User: Which surface of this Bacillaceae DNA binding protein does the antibody Fv cover?

Target: MLCQRFIKDVPSYGKNSVPIGPYREVNGFPVKVKPGAQEKHIPNTPNYKQEIANGKNKSIFYGDNKTAQELLDKFAGRGATVTKNKERVDFGEPIGNYYDTVTGQYIETNRGMVHYGKDGAHIVPEKPSE

Starting Fv: VH: QVQLQESGPGLVKPSETLSLTCTVSGFSISRSDWHWVRQAPGKGLEWLGVIFSRGFTLTNTPFTSRLTISVDTSKNQFSLKLSSVTAADTAVYYCARTADNSLTHWGQGTLVTVSS VL: EIVLTQSPDFQSVTPKEKVTITCRASQSVKKNLHWYQQKPDQSPKLLIKHATELQSGIPSRFSGSGSGTDFTLTINSLEAEDAATYYCQQTFNYLFTFGQGTKLEIK

In silico complex, binder last:
Amino acid sequence: MLCQRFIKDVPSYGKNSVPIGPYREVNGFPVKVKPGAQEKHIPNTPNYKQEIANGKNKSIFYGDNKTAQELLDKFAGRGATVTKNKERVDFGEPIGNYYDTVTGQYIETNRGMVHYGKDGAHIVPEKPSE
Amino acid sequence: QVQLQESGPGLVKPSETLSLTCTVSGFSISRSDWHWVRQAPGKGLEWLGVIFSRGFTLTNTPFTSRLTISVDTSKNQFSLKLSSVTAADTAVYYCARTADNSLTHWGQGTLVTVSS
Amino acid sequence: EIVLTQSPDFQSVTPKEKVTITCRASQSVKKNLHWYQQKPDQSPKLLIKHATELQSGIPSRFSGSGSGTDFTLTINSLEAEDAATYYCQQTFNYLFTFGQGTKLEIK
């Protein structure tokens, strides 16, 4: 068992901090959470509250930036490419509540869209498959 | 059928922690979202928060620093802890279950009085 | 926060009359507006979900209408057991809010 190596490879971070690298890449984009973008989907954050105050609804992600980074570490690059900077991923367990803009309803989902950018990525819960 | 029952002390001293448990029967607690709602005497309903299927929680803004919601899947129970209580926290506390994005199942409610 | 404002706060009503209660949201909640009945010393009971859908077991004299910001609960022929407080509630976001309540009493 590689417990010592596994422990040494775990990034250090605070509750809302971005992990310190190194970061792997998917299609040339760093697999690094973009905290401000992810936080728009994390209830009780200033960014989420600002979106609601502006009349925008957001799908709800289960967790914080650390949770998002852990999911990206495990699953980024292992889903279906939608565009060069978007990837649909089935995380195998509930990761959030998808906000359906047509019905205005929240639906629990295992799926998310990973949005990649040069400054990082974030997970947006996506409509569950039937 | 699905039934919810609140339990816990009916009297809590100021500055202490209010602790309540909701026991769920007829349904697995891991398969739904579970809510706490309260009602001060003579007042309307106030939503406190929710615990999701994976144990993540969302808390109403005024309670973010004082409220903890947790789940015990082995006992099919979820719980509320509200710290630093005052007389303003005197209320009937309800647990409730969401189905179809509405609160379809409610416990009977339990009165908690905050008094010296 | 999405604020729900009900009207009236209180209404004294005669049996067999048609009763209308309104709920106005501070922003559009689309159809994510639900109605509850609470009788004295009882838990709330879901009446109408998603603005217009009658919950199973609720008498057909109850109906709901509206979408967006303006919603109505209607009791077409009031019965004595309908004396209660009525609440609207939004689930448009997961920071749920309730209206302040409308109390109906029998004349």
């Amino acid at each position: 068992m590689l417990c010592q190596r596994f422990i040494k490879d775990v990034p250090s971070y605070g509750k809302n901090s971005v992990p310190i690298g190194p970061y792997r890449e998917v299609n040339g984009f760093p697999v690094k959470v973009k905290p401000g973008a992810q936080e728009k989907h994390i209830p009780n954050t200033p960014n989420y509250k600002q979106e609601i105050a502006n009349g925008k609804n957001k799908s709800i992600f289960y967790g914080d930036n650390k949770t998002a980074q852990e999911l990206l570490d495990k699953f980024a690059g292992r889903g279906a490419t939608v565009t060069k900077n978007k990837e649909r991923v089935d995380f195998g367990e509930p990761i959030g509540n998808y906000y359906d803009t047509v019905t205005g309803q929240y639906i629990e989902t295992n799926r998310g869209m990973v949005h990649y950018g040069k400054d990082g990525a974030h997970i947006v819960p996506e409509k569950p498959s039937e | 059928q699905v039934q919810l029952q609140e339990s816990g002390p009916g009297l809590v001293k100021p500055s202490e922690t209010l602790s309540l448990t909701c026991t769920v029967s007829g349904f697995s607690i891991s398969r739904s979202d579970w809510h706490w709602v309260r009602q001060a005497p003579g007042k309307g309903l106030e939503w406190l928060g929710v615990i999701f299927s994976r144990g993540f929680t969302l808390t109403n803004t005024p309670f973010t620093s004082r409220l903890t919601i947790s789940v015990d899947t082995s006992k099919n129970q979820f719980s509320l802890k509200l710290s630093s209580v005052t007389a303003a926290d005197t209320a009937v506390y309800y647990c409730a279950r969401t189905a179809d994005n509405s609160l379809t199942h409610w416990g009977q409610g339990t009165l908690v009085t905050v008094s010296s | 926060e999405i604020v729900l404002t009900q009207s009236p706060d209180f209404q004294s009503v005669t049996p067999k009359e048609k009763v209308t209660i309104t709920c106005r949201a501070s922003q559009s909640v689309k159809k994510n507006l639900h109605w509850y009945q609470q009788k004295p010393d009882q838990s709330p009971k879901l009446l109408i979900k998603h603005a217009t859908e009658l919950q199973s077991g609720i008498p057909s004299r109850f109906s709901g209408s509206g979408s967006g910001t303006d919603f109505t609960l209607t009791i077409n022929s009031l019965e004595a057991e309908d004396a209660a407080t009525y609440y609207c509630q939004q689930t448009f976001n997961y920071l749920f809010t309730f209206g302040q309540g409308t109390k109906l009493e029998i004349k």

Reply: It covers a patch of strands, loops and helix, with aromatic Y62 and Y106 and acidic E93 and E108. The heavy chain (HC) meets Y62 and the acids, while the light chain (LC) lies against I52, I60 and Y106. Binder residues carry HC or LC, and unlabelled ones are the target's; numbering is sequential along each chain. All structures and binding effects here are computed from a model's assessment of the interface, not measured.

User: What does LC Y94→I do?

Reply: Predicted binding is sharply reduced. The CDR-L3 tyrosine rests against I60 and Y106, and with isoleucine the Fv cannot be placed reliably. A branched aliphatic group probably cannot replace the broad ring.

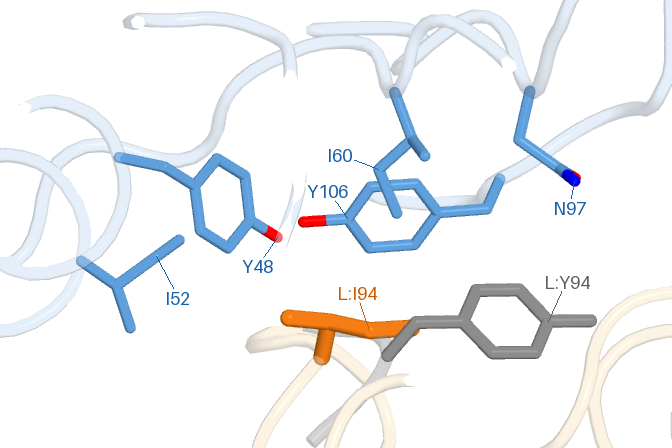
LC Y94→I near I60 and Y106, with the old side chain gray, the new one orange and target residues blue. Here and below, any dashes link polar atoms that lie close in one sampled model; the discussion ignores those that don't recur across predictions.

User: And LC N32→Y?

Reply: This mutant comes out far behind in the prediction. The CDR-L1 asparagine only grazes G104. Tyrosine may be too bulky there, though no dependable structure shows a clash.

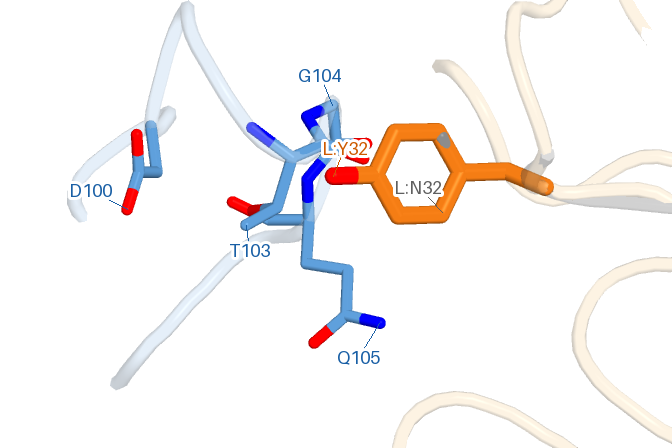
LC N32→Y, overlaid on the earlier pose, near T103 and G104.

User: What about HC F52→M?

Reply: It is predicted to be neutral, so the start remains the current lead. Either side chain at this CDR-H2 position leans on Y62, suggesting that hydrophobic contact matters more than a ring.

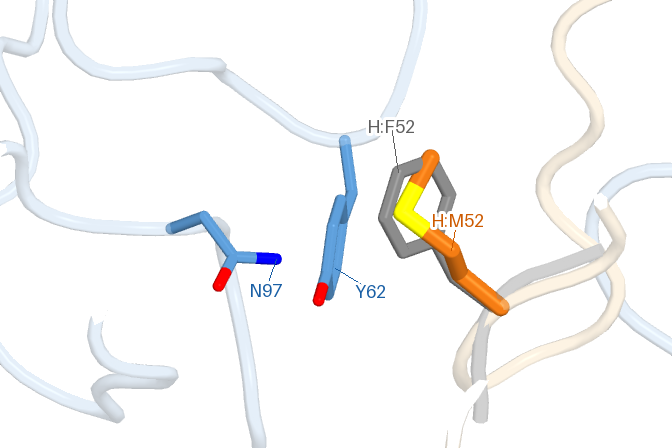
HC F52→M beside Y62 and N97.

User: How does LC Y94→Q fare?

Reply: It is predicted to be strongly deleterious. No trustworthy pose emerges, plausibly because flexible, polar glutamine offers I60 and Y106 little hydrophobic surface.

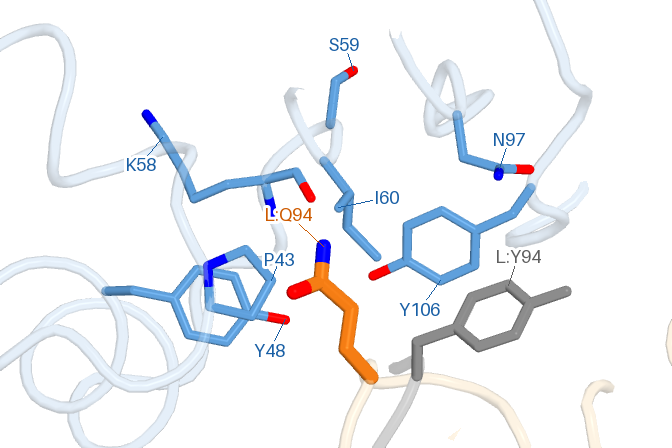
LC Y94→Q, overlaid on the earlier pose, near I60 and Y106.

User: HC T59→S with LC K30→Q?

Reply: Predicted binding is reduced. The original residues only brush N44 and Y99, respectively, and the mutant's placement is uncertain, so the contacts do not explain the drop.

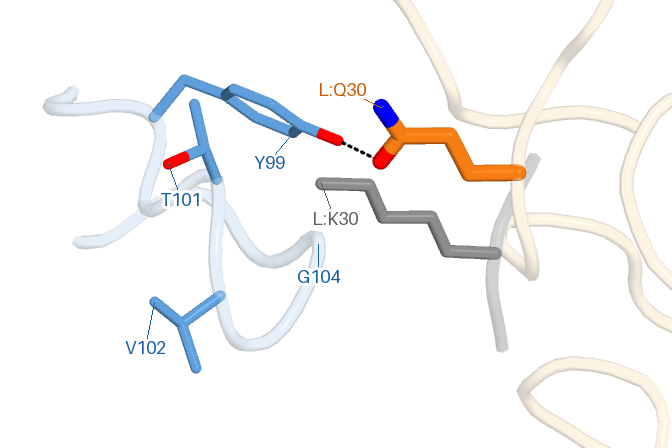
LC K30→Q near Y99 and V102.

User: What about HC R54→K, HC F56→K, HC T59→Y and HC T104→S?

Reply: The set falls behind in the prediction, without a settled pose. HC R54 had a salt bridge to E93 and HC F56 covered Y62 and G63, whereas the threonines made little or no contact. Lysines may serve both roles poorly, but no substitution is isolated.

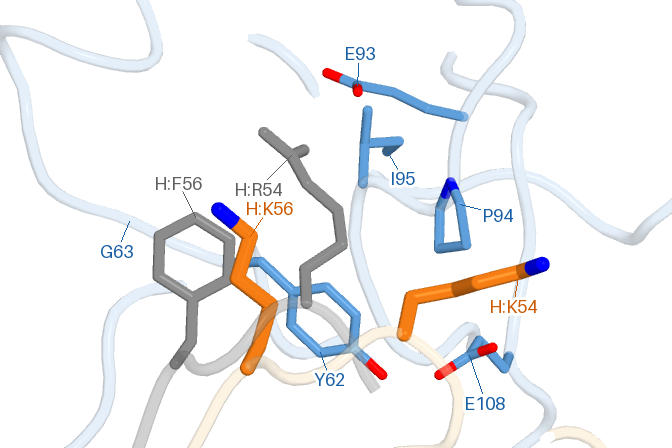
HC R54→K and HC F56→K near Y62, G63 and E93.

User: And HC F52→L, HC S53→G, HC L58→I and LC N32→D?

Reply: Predicted binding is essentially unchanged, and none is kept. HC L52 and HC I58 preserve the packing against Y62 and P43. HC G53 gives up a hydrogen bond to E108 while LC D32 gains one to Y99, so losses and gains may cancel.

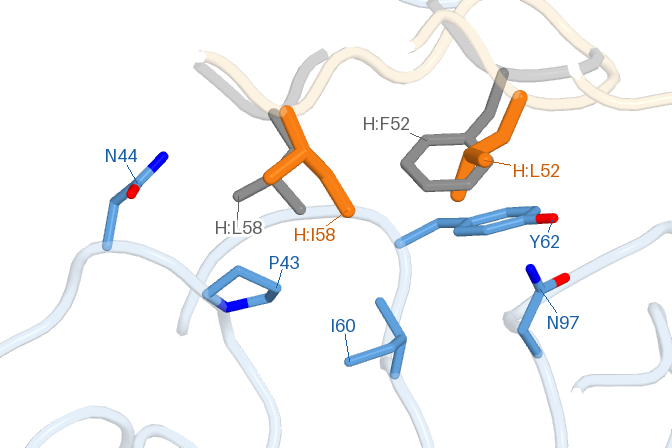
HC F52→L and HC L58→I near P43 and Y62.

User: HC F52→Y, LC K30→R, LC H50→G and LC N93→Y?

Reply: Together they are predicted to be highly deleterious, and the binding mode is unresolved. Glycine removes the LC H50 side chain that hydrogen-bonds to Q105, and the new tyrosines might crowd Y62 and I52. The blame cannot be apportioned.

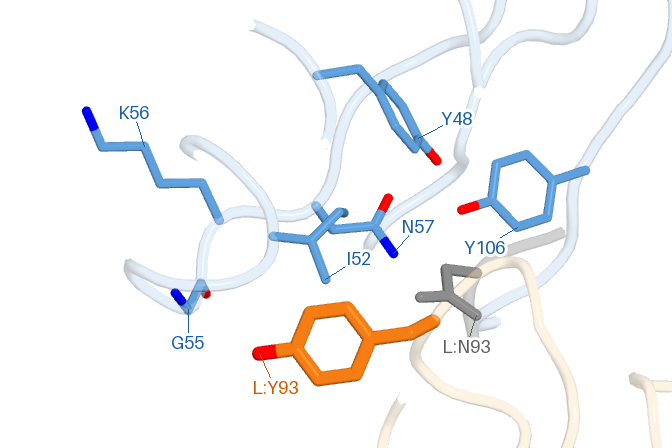
LC N93→Y near Y48, I52 and N57.

User: What does LC Y94→W do?

Reply: Predicted binding is improved, making this the current lead. Tryptophan sits against I60 and Y106 just as tyrosine does. Its larger ring probably covers them more fully, which fits the poor showing of isoleucine and glutamine.

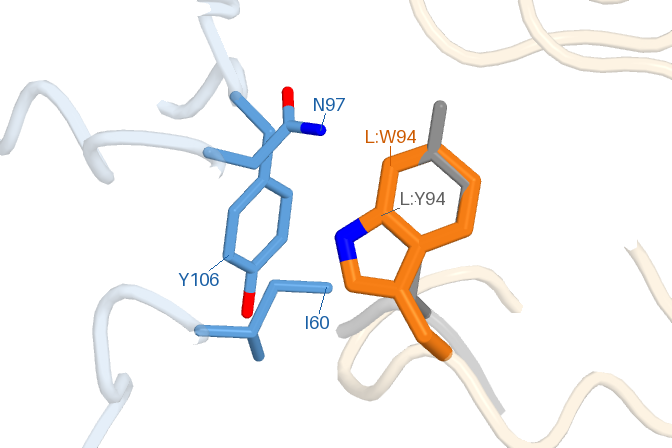
LC Y94→W with I60, N97 and Y106.

User: And HC F56→V?

Reply: It comes out behind the current lead in the prediction. Valine keeps Y62 and trades G63 for P43. The smaller side chain likely buries less surface, and new CDR-L1 hydrogen bonds apparently do not compensate.

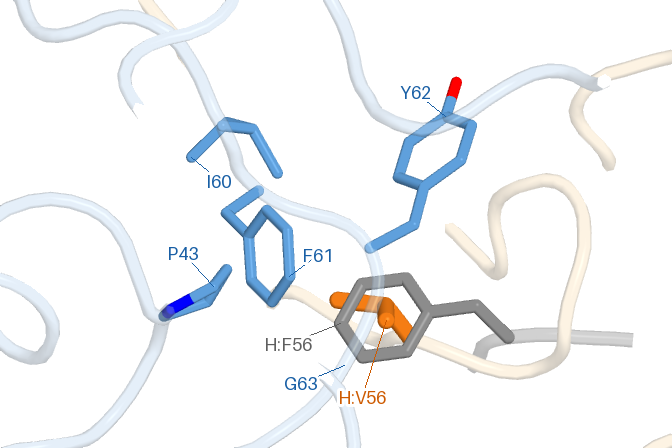
HC F56→V near P43, Y62 and G63.

User: LC H50→Q with LC N93→L?

Reply: Predicted binding drops steeply. In the current lead, LC H50 lies against Q105 and LC N93 against Y48 and I52. Either fit could be disturbed, but the modelled complex is too uncertain to say which.

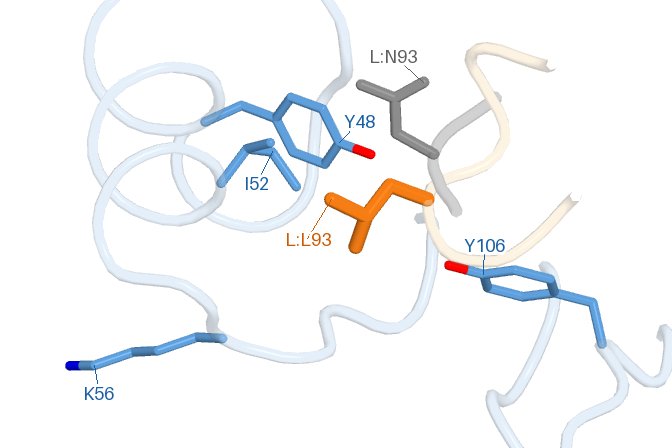
LC N93→L near Y48 and I52.

User: How about HC D33→N with HC S53→K?

Reply: The pair comes out far ahead in the prediction and is carried forward. HC D33 held a negative charge near E108, whereas neutral asparagine hydrogen-bonds to both E108 and Y62. HC K53 replaces serine's hydrogen bond to E108 with a salt bridge and still touches P94. Better charge matching probably outweighs the contacts HC N101 loses with Q105 and Y106, though the credit belongs to the pair.

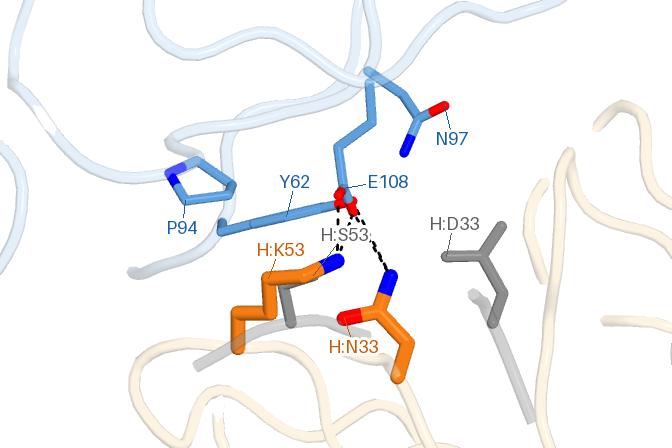
HC S53→K and HC D33→N near Y62, P94 and E108.

User: HC R54→G, HC L58→Q, LC T91→S and LC L95→F?

Reply: Predicted binding is greatly reduced, with no credible docking arrangement. Glycine cannot keep the salt bridge to E93, and the replaced leucines had rested on P43 and N44; LC T91 hardly reached Y106. Several losses may add up.

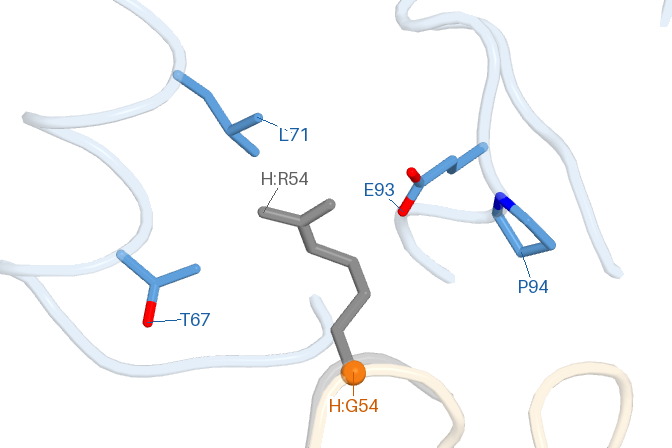
HC R54→G, overlaid on the earlier pose, near E93 and P94.

User: What about HC N33→E, HC F56→V, LC F92→N and LC N93→Q?

Reply: This combination is predicted to be beneficial and becomes the current lead. LC N92 keeps its backbone hydrogen bond to Y106 and adds a bond to Y99. LC Q93 reaches N57 and the I52 backbone, where asparagine merely skimmed Y48. The pose shifts, and HC V56 contacts P43, Y62 and G63. Valine was unfavorable alone, and HC E33 puts a negative charge back near E108, so the light-chain bonds may be offsetting heavy-chain costs.

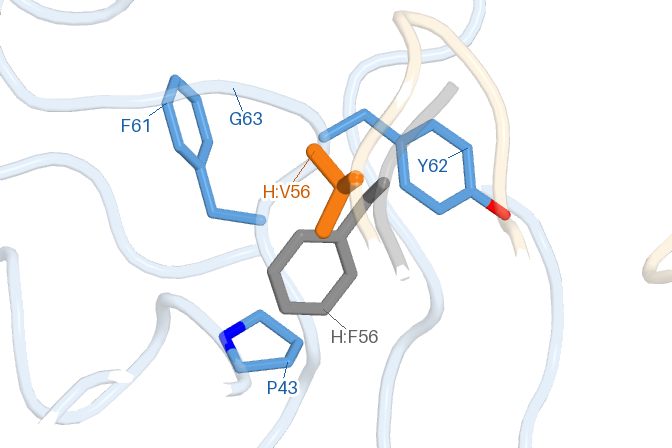
HC F56→V near P43, Y62 and G63, with the old binder overlaid on the new pose.

User: And HC K53→R, LC Q27→D, LC T91→Y and LC W94→Y?

Reply: The prediction puts this mutant far behind. HC R53 retains the E108 salt bridge, LC Y91 meets Y106, and LC D27 makes no lasting contact. The smaller ring of LC Y94 may contribute, as may LC K30 losing Y99 and V102, but the contacts only partly explain so large a fall.

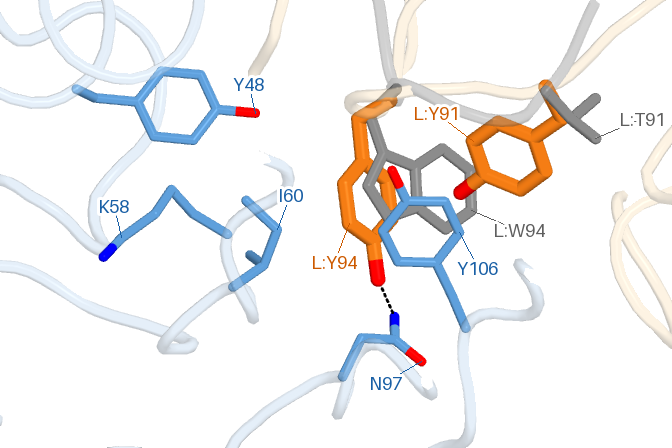
LC W94→Y and LC T91→Y near I60, N97 and Y106.

User: What does HC N101→L do?

Reply: It is predicted to be markedly deleterious. Leucine in CDR-H3 lies against Q105 and Y106 but cannot make asparagine's hydrogen bond to the Y106 backbone, and LC N92 also loses its bond to Y99. This stretch of strand seems to prefer a polar partner.

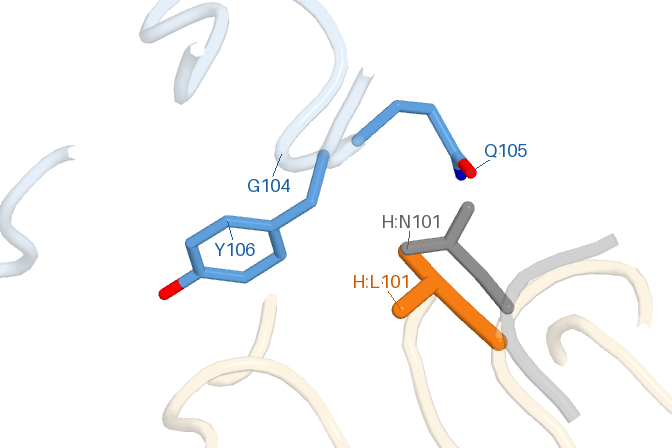
HC N101→L beside Q105 and Y106.

User: HC F52→M with LC W94→S?

Reply: Predicted binding is much reduced, and the Fv finds no convincing position. Serine removes the ring that covered I60, N97 and Y106 and hydrogen-bonded to N97. That is the likelier cause, since HC F52→M alone was neutral in the starting design.

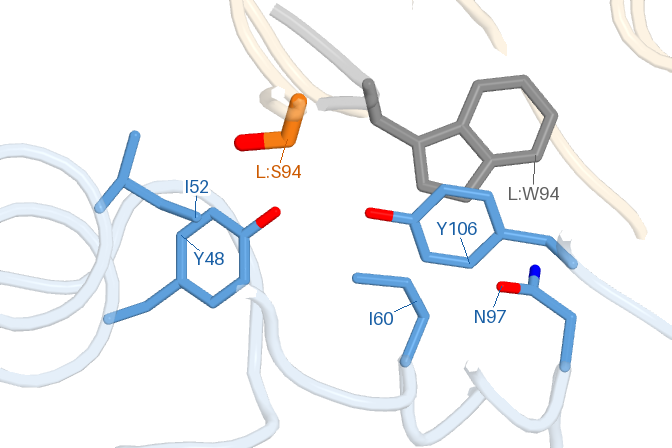
LC W94→S, overlaid on the earlier pose, near I60, N97 and Y106.

User: Which design ranks highest, and what does this target want from a binder?

Reply: The best carries HC D33→E, HC S53→K, HC F56→V, LC F92→N, LC N93→Q and LC Y94→W. Its predicted binding is far better than the start's, and its interface is modelled with confidence.

Sequence: VH: QVQLQESGPGLVKPSETLSLTCTVSGFSISRSEWHWVRQAPGKGLEWLGVIFKRGVTLTNTPFTSRLTISVDTSKNQFSLKLSSVTAADTAVYYCARTADNSLTHWGQGTLVTVSS VL: EIVLTQSPDFQSVTPKEKVTITCRASQSVKKNLHWYQQKPDQSPKLLIKHATELQSGIPSRFSGSGSGTDFTLTINSLEAEDAATYYCQQTNQWLFTFGQGTKLEIK

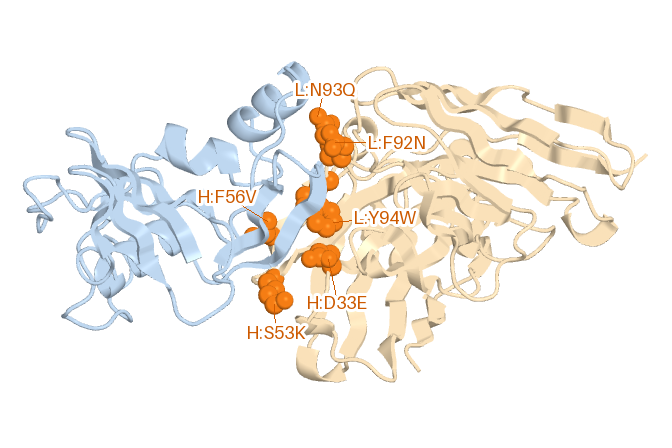
The whole final complex, with the target pale blue, the binder pale orange and side chains that differ from the start as orange spheres.

The predictions most clearly favor a large aromatic at LC 94 over I60 and Y106, with tryptophan ahead of tyrosine. They also favor a hydrogen-bonding amide at HC 101 for the Y106 backbone. Combined substitutions give less direct support for positive charges at HC 53 and HC 54, facing E108 and E93, for amides at LC 92 and LC 93, and for keeping LC H50 against Q105.

Around Y62, hydrophobic side chains suit HC 52 and HC 56. The first tolerates methionine or leucine, while valine at the second comes out ahead only alongside other changes. The predictions argue against small or nonaromatic residues at LC 94, tyrosine at LC 32 and leucine at HC 101. HC 33 remains unsettled: asparagine bonds to E108, yet the best design carries an acid there.